Engineer: The target is acylphosphatase from Chloroflexota: MKQVRVKVLLEGRVQGVSMRYYTQRQASEVGVGGFVRNLSDGRVEAVFEGPQDKVDAMLEWCKTGAPSARIDSIALRYEEPEGRFTGFNVRY

The starting nanobody, numbered sequentially like the target, is: QVQLQESGGGLVQAGGSLRLSCAASGRTSIIAASGWFRQAPGKEREFVAAIILLLGTTKYVDSVKGRFTISRDNSKNTVYLEMNSLKPEDTAVYYCGARRSTEGPLSLLEDYDYWGQGTQVTVSS

A model of the two together, with the target as the first chain:
């Protein structure tokens, strides 16, 4: 399966709702590498890297996100895969 | 490498309809949004419509709102432009564009990374 990398920016009620925890859990279950972090402007940033079908599954999940989240906006940018993630991590 | 191929152009009388298709091939997994632009003779290429493939969110130039509909079939890597109530001023070469990012206005021509070769639409009075 073709490797892809995508950066995602989430806006809405996305901080303070365990979004980073649920994103890490979902990414680990799906099997993609990358990271998730809160941004100082209230957005959540995530990077997903892996097989296209698994990254697509993560992007679909991002439409709803964590149980208590409200996703108002999703921005995304495809990037060249680096192949260097050893799992999915929360960054602070 | 992404290749885009437009089809569906032609000659139609004013008030008529046409459906344009844009089929993507190659590295289609990196396309975040697609759009239609048009260029009449002696004019600059102008924005018509765009769609974010993941979300289905659309944007239109005001002059086509209510007359044109952009849609996508992600399983076929194809984007469509349904053009109704066509007017002579809609006559142009229609170009399909694709971009890797949804960041910034979808109407900005410089943000599109890949282009098709265009299909002619001619609306007679």
């Amino acid at each position: 399966m073709k490797q892809v990398r995508v950066k995602v920016l989430l806006e809405g009620r996305v901080q303070g709702v365990s979004m980073r925890y649920y994103t890490q859990r979902q990414a680990s279950e799906v099997g993609v590498g990358g990271f998730v972090r809160n941004l100082s402007d209230g957005r959540v940033e995530a990077v997903f890297e892996g097989p296209q079908d698994k990254v697509d599954a993560m992007l679909e999940w991002c439409k709803t996100g964590a149980p208590s989240a409200r996703i108002d906006s999703i921005a995304l940018r495809y990037e060249e895969p680096e192949g260097r993630f050893t799992g999915f991590n929360v960054r602070y | 490498q992404v290749q885009l191929q437009e089809s569906g152009g032609g000659l139609v009388q004013a008030g008529g309809s046409l459906r344009l298709s844009c089929a993507a091939s190659g590295r289609t997994s990196i396309i975040a949004a697609s759009g239609w632009f048009r260029q009449a003779p002696g004019k600059e290429r102008e924005f018509v419509a765009a769609i974010i493939l993941l979300l289905g969110t659309t944007k239109y130039v005001d002059s086509v709102k209510g007359r044109f509909t952009i849609s996508r079939d992600n399983s076929k890597n194809t984007v469509y432009l349904e053009m109704n109530s066509l007017k002579p001023e809609d006559t142009a070469v229609y170009y399909c564009g694709a971009r890797r990012s949804t960041e910034g206005p979808l109407s900005l021509l410089e943000d599109y990374d890949y282009w098709g070769q265009g299909t002619q639409v001619t609306v007679s009075s």

Analyst: All structures and binding effects here, however plausible, are computed rather than measured.

Engineer: What happens with L54S and T102K together? In the binder's CDR2, L54 packs against target L59, K63 and L76, with a backbone hydrogen bond to K63. In CDR3, T102 rests on target L76 and hydrogen-bonds to its backbone.

Analyst: The modelled interaction gets much weaker, and no reliable pose emerges. Serine offers little nonpolar surface and lysine is long and charged, so either swap could be responsible.

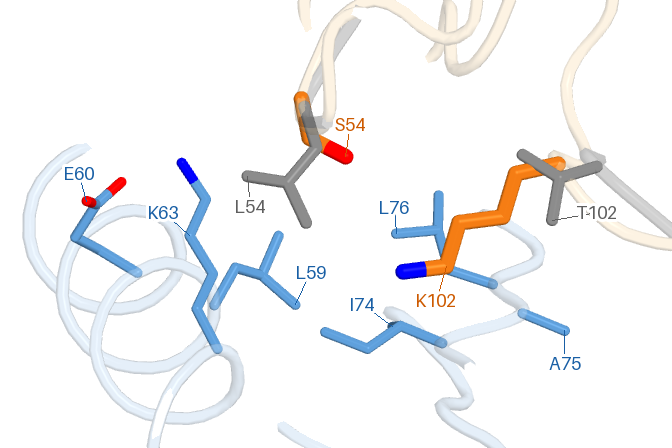
L54S and T102K are overlaid on the earlier pose near target L59, K63 and L76, with old side chains gray, new ones orange and target residues blue. Only one of the repeated predictions is pictured each time, with dashes for its possible hydrogen bonds; only those that persist from model to model count as bonds in the text.

Engineer: What about G26A in CDR1, where the glycine only grazes target K2?

Analyst: Predicted binding is improved, and this variant becomes the baseline. The alanine makes no lasting target contact, and binder R27 loses its salt bridge to target E80. The contacts don't explain the gain, though alanine may restrict the loop's flexibility.

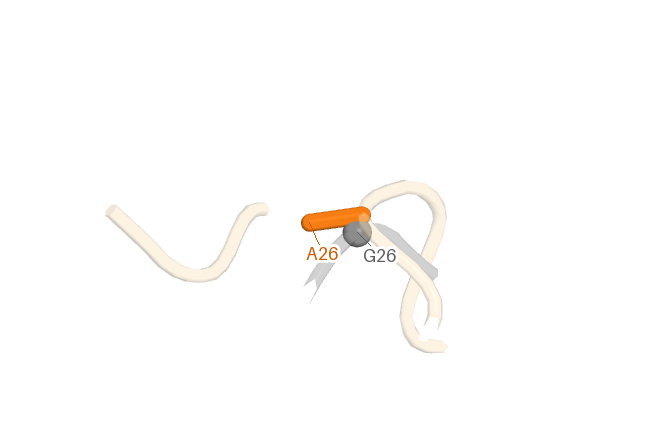
G26A is shown with no target residue close enough to draw.

Engineer: And T28D with L54W? Binder T28 brushes target K2, while L54 sits against target L59, K63 and L76.

Analyst: The pair is predicted to be very damaging. The aspartate finds no steady partner. The tryptophan touches the same residues as leucine, plus target I74, but lacks the backbone hydrogen bond to K63. Its bulk may displace the loop, although neither swap is isolated.

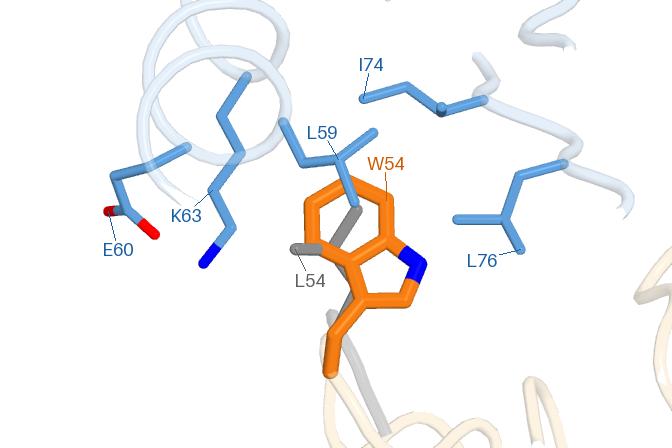
L54W is shown with target L59, K63, I74 and L76.

Engineer: How does L54Y fare alone, replacing the leucine that meets target L59, K63 and L76?

Analyst: It is expected to reduce affinity sharply. The complex has no dependable pose, perhaps because a rigid ring with a polar tip fits poorly where a branched aliphatic chain sat.

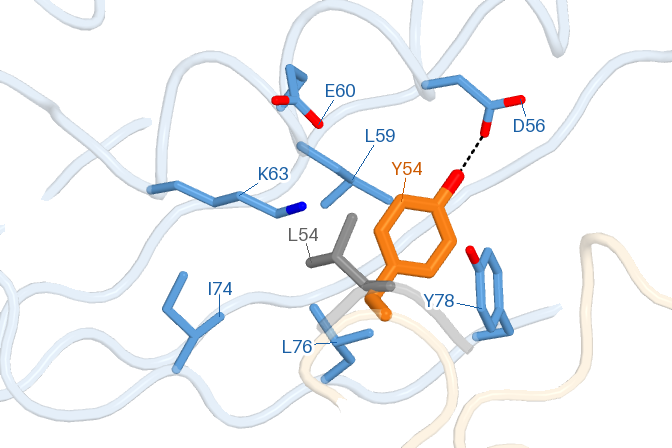
L54Y is shown with target L59, E60, K63 and L76.

Engineer: Next door, binder L55 lightly touches target K63 and I74. What does L55F do?

Analyst: Predicted binding is reduced. Phenylalanine lies more fully against both residues, but binder L54 loses its packing with target K63 and L76. The ring seems to gain contact at its neighbor's expense.

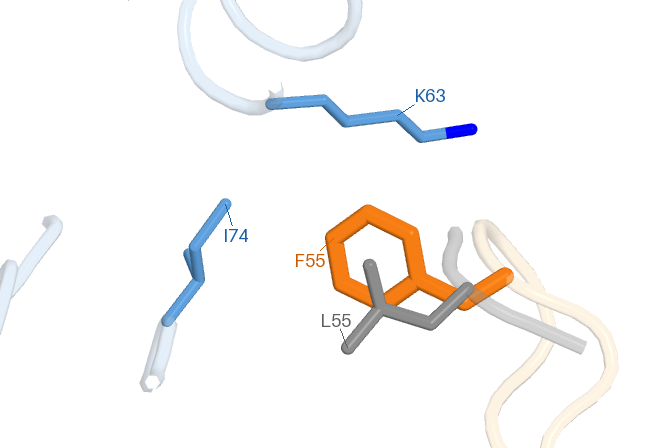
L55F is shown with target K63 and I74.

Engineer: In CDR1, A32 nestles against target L76 and Y78. What about A32V?

Analyst: That swap is expected to hurt badly, leaving no trustworthy pose. Valine is also nonpolar, so the likely problem is finding room for its extra methyl groups.

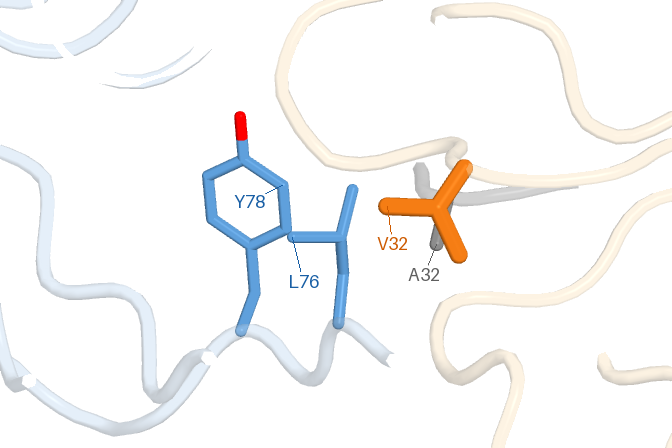
A32V is shown with target L76 and Y78.

Engineer: And T102H, at the threonine that packs against target L76 and bonds to its backbone?

Analyst: The modelled interaction gets far weaker, and the binder can't be placed with confidence. Histidine can form hydrogen bonds, but its ring probably cannot reproduce the short reach of threonine's hydroxyl beside the target strand.

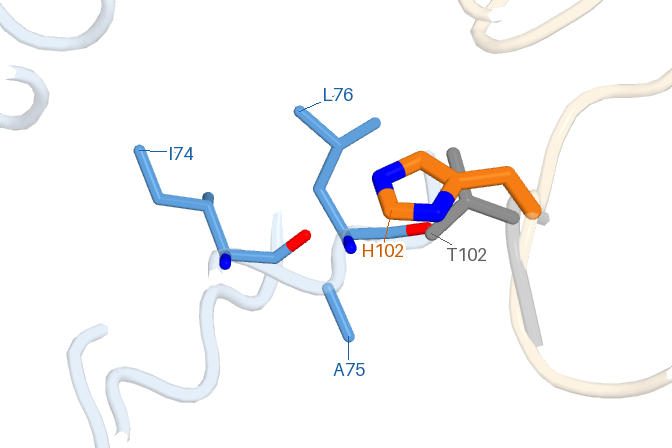
T102H is shown with target I74, A75 and L76.

Engineer: Suppose S29Q comes with S101T. Binder S29 touches and hydrogen-bonds to target Q52 and has a backbone hydrogen bond with Y78. Binder S101 leans on target R77.

Analyst: Together they are predicted to be advantageous, and both join the baseline. Q29 keeps the Q52 packing and the Y78 bond but drops the Q52 hydrogen bond. T101 still meets R77 and adds a hydrogen bond to the target's L76 backbone. That may secure CDR3 along the strand, but neither swap can take sole credit.

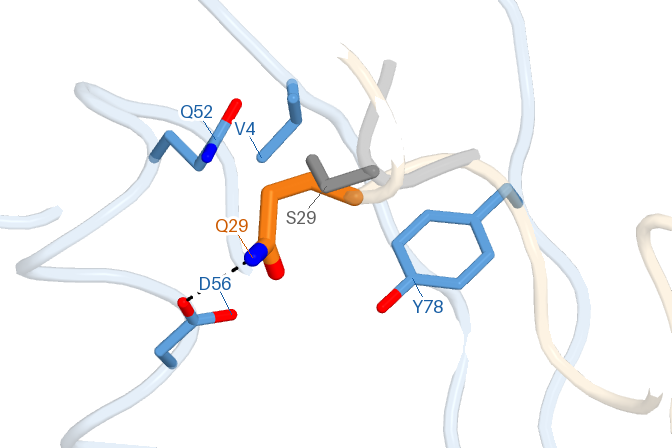
S29Q is shown with target V4, Q52, D56 and Y78.

Engineer: How does L54Y do on this baseline, where the leucine reaches target I74 as well as L59, K63 and L76?

Analyst: Predicted binding is greatly reduced. Tyrosine hydrogen-bonds to target D56 and E60 but leaves I74 and L76. Binder A32 and T102 also stop packing against L76, even as R27 regains target E80. The binder appears to shift, and the new polar contacts don't compensate.

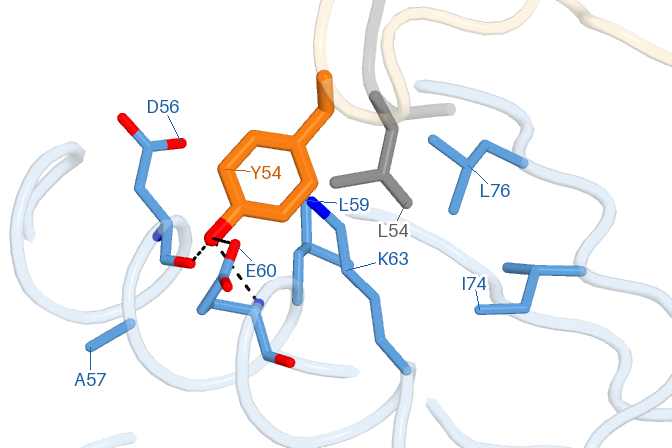
L54Y is shown with target D56, L59, E60, K63 and L76.

Engineer: And L55F here, with the leucine resting on target I74?

Analyst: It is expected to hurt considerably. The ring reaches target K63 and I74, while binder L54 loses I74, L76 and its backbone bond to K63. Crowding within CDR2 is a plausible cause.

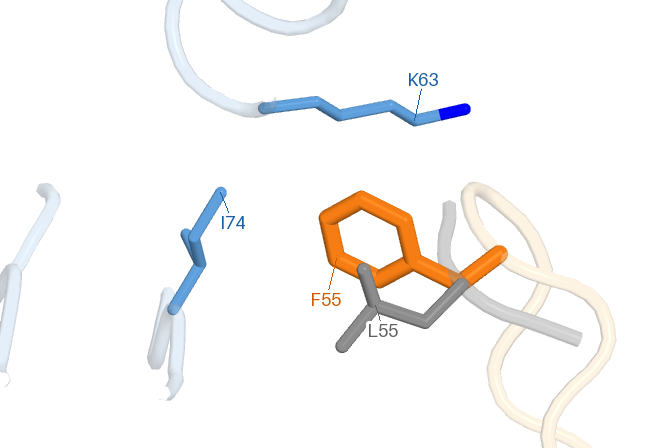
L55F is shown beside target K63 and I74.

Engineer: Binder R100 in CDR3 pairs backbone to backbone with target Y78. What follows from R100S?

Analyst: The modelled interaction gets weaker. Serine preserves that hydrogen bond, so the contacts offer no explanation. Arginine might support the loop's shape or contribute a useful charge.

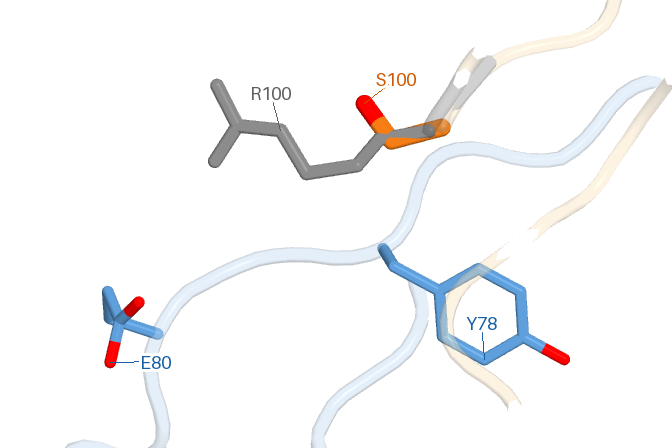
R100S is shown with target Y78 and E80.

Engineer: What if L54Y and L55F are combined? Binder L54 covers target L59, K63, I74 and L76, and L55 touches I74.

Analyst: The combination is predicted to be severely damaging. Y54 hydrogen-bonds to target D56 and E60, while F55 takes over K63, I74 and L76. Binder I30 loses target Y78 and A32 loses L76, suggesting that filling the patch this way unseats CDR1.

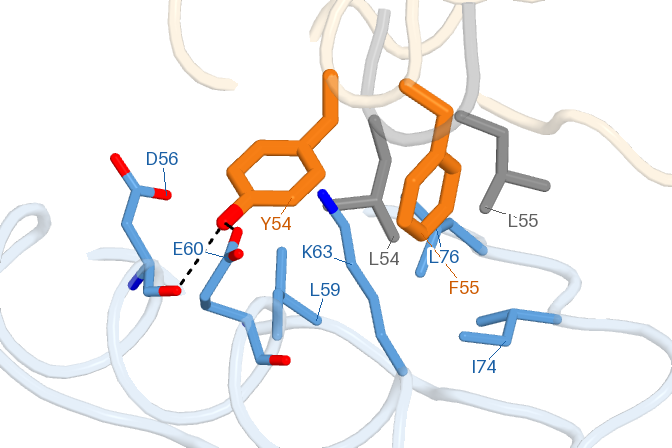
L54Y and L55F are shown with target D56, L59, E60, K63, I74 and L76.

Engineer: What about T102G, removing the side chain that touches target L76 and bonds to its backbone?

Analyst: Predicted binding is drastically reduced, with no convincing pose. Glycine could still pair through its backbone, but it has no hydroxyl or methyl and is more flexible. Alongside histidine, this suggests the site needs threonine's particular shape and chemistry.

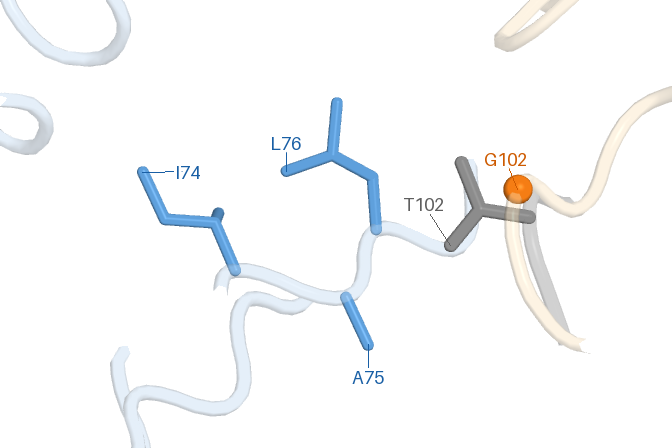
T102G is shown with target I74, A75 and L76.

Engineer: Binder I31 in CDR1 makes only glancing contact with target Y78. How does I31L fare?

Analyst: It is expected to reduce affinity. Leucine touches Y78 just as faintly, leaving the cause unclear. Isoleucine's branching near the backbone may help shape the loop.

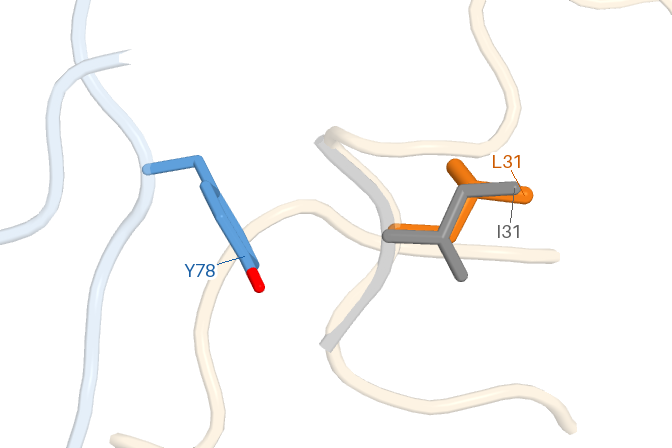
I31L is shown with target Y78.

Engineer: And L54Q, at the leucine spanning target L59, K63, I74 and L76?

Analyst: The modelled interaction gets markedly weaker. Glutamine keeps only L59, and binder I30 and A32 lose target Y78 and L76, respectively. Its size is close to leucine's, so together with tyrosine it suggests that this patch needs both a compact shape and a nonpolar surface.

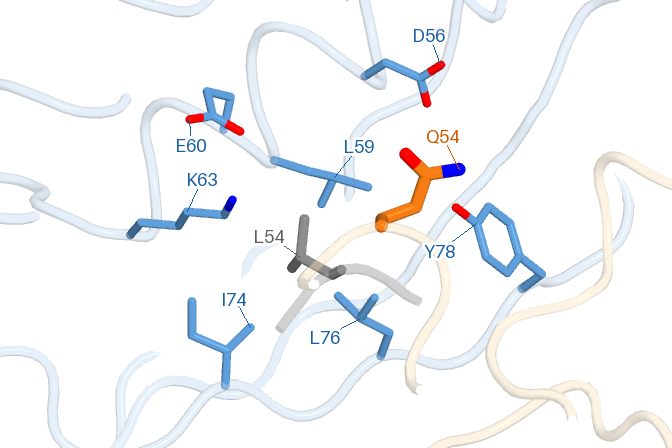
L54Q is shown with target L59, K63, I74 and L76.

Engineer: Binder E110 in CDR3 has no persistent contact with the target. What does E110S do?

Analyst: It is expected to enhance affinity, and the variant becomes the baseline. Serine stays clear of the target too, while binder Q29 gains a backbone hydrogen bond to target Q52. The effect is presumably indirect, through loop shape or the removal of a negative charge.

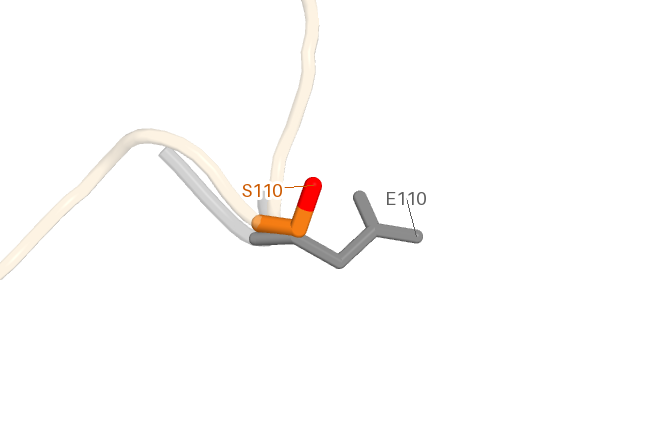
E110S is shown with no target residue near enough to draw.

Engineer: With that serine in place, what about L55F? The leucine now packs against target K63 and I74.

Analyst: Predicted binding is strongly reduced. Phenylalanine keeps the same partners, so the contacts don't account for the drop, though a poorly fitting ring would agree with the earlier variants.

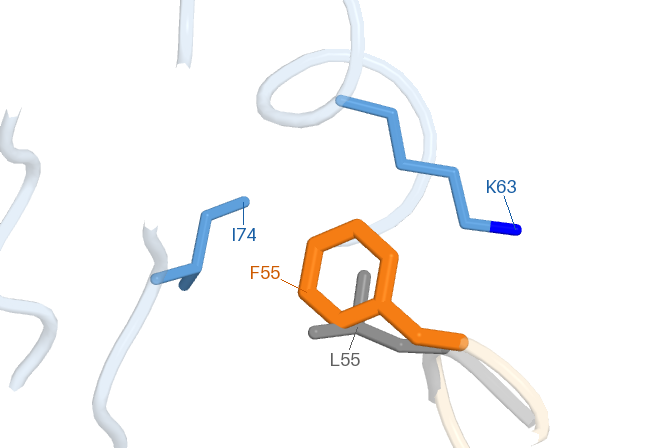
L55F is shown next to target K63 and I74.

Engineer: Which design comes out best overall?

Analyst: The one carrying G26A, S29Q, S101T and E110S. Its modelled interaction is far stronger than the starting nanobody's, and its interface is confidently predicted. Its sequence is: QVQLQESGGGLVQAGGSLRLSCAASARTQIIAASGWFRQAPGKEREFVAAIILLLGTTKYVDSVKGRFTISRDNSKNTVYLEMNSLKPEDTAVYYCGARRTTEGPLSLLSDYDYWGQGTQVTVSS

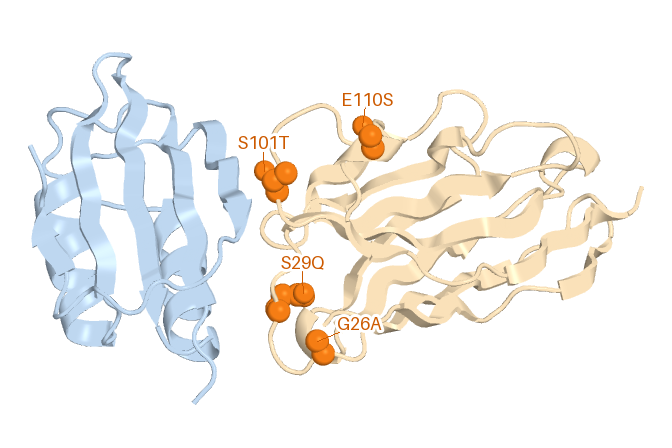
The final complex has the target in pale blue, the binder in pale orange and the changed side chains as orange spheres.

Engineer: So what does this target want from a binder?

Analyst: The predictions favor a snug nonpolar fit beside a hydrogen-bonded strand. Binder L54 covers target L59, K63, I74 and L76, flanked by L55, and both do best as leucine. In CDR1, I30 meets target Y78, and a small alanine at 32 fits against L76 and Y78.

In CDR3, binder R100 and T102 pair with the backbone of target Y78 and L76. Threonines at 101 and 102 bond to the L76 backbone, and binder E103 forms a salt bridge with target R77. The predictions also favor the binder's A26, I31 and S110 at or beyond the interface's edge, and Q29 in combination with T101.

They argue against aromatic rings at binder positions 54 and 55, a polar side chain at 54, extra bulk at 32, and replacing R100 or T102. New contacts appear to be a poor trade when they disturb the packing around target L76.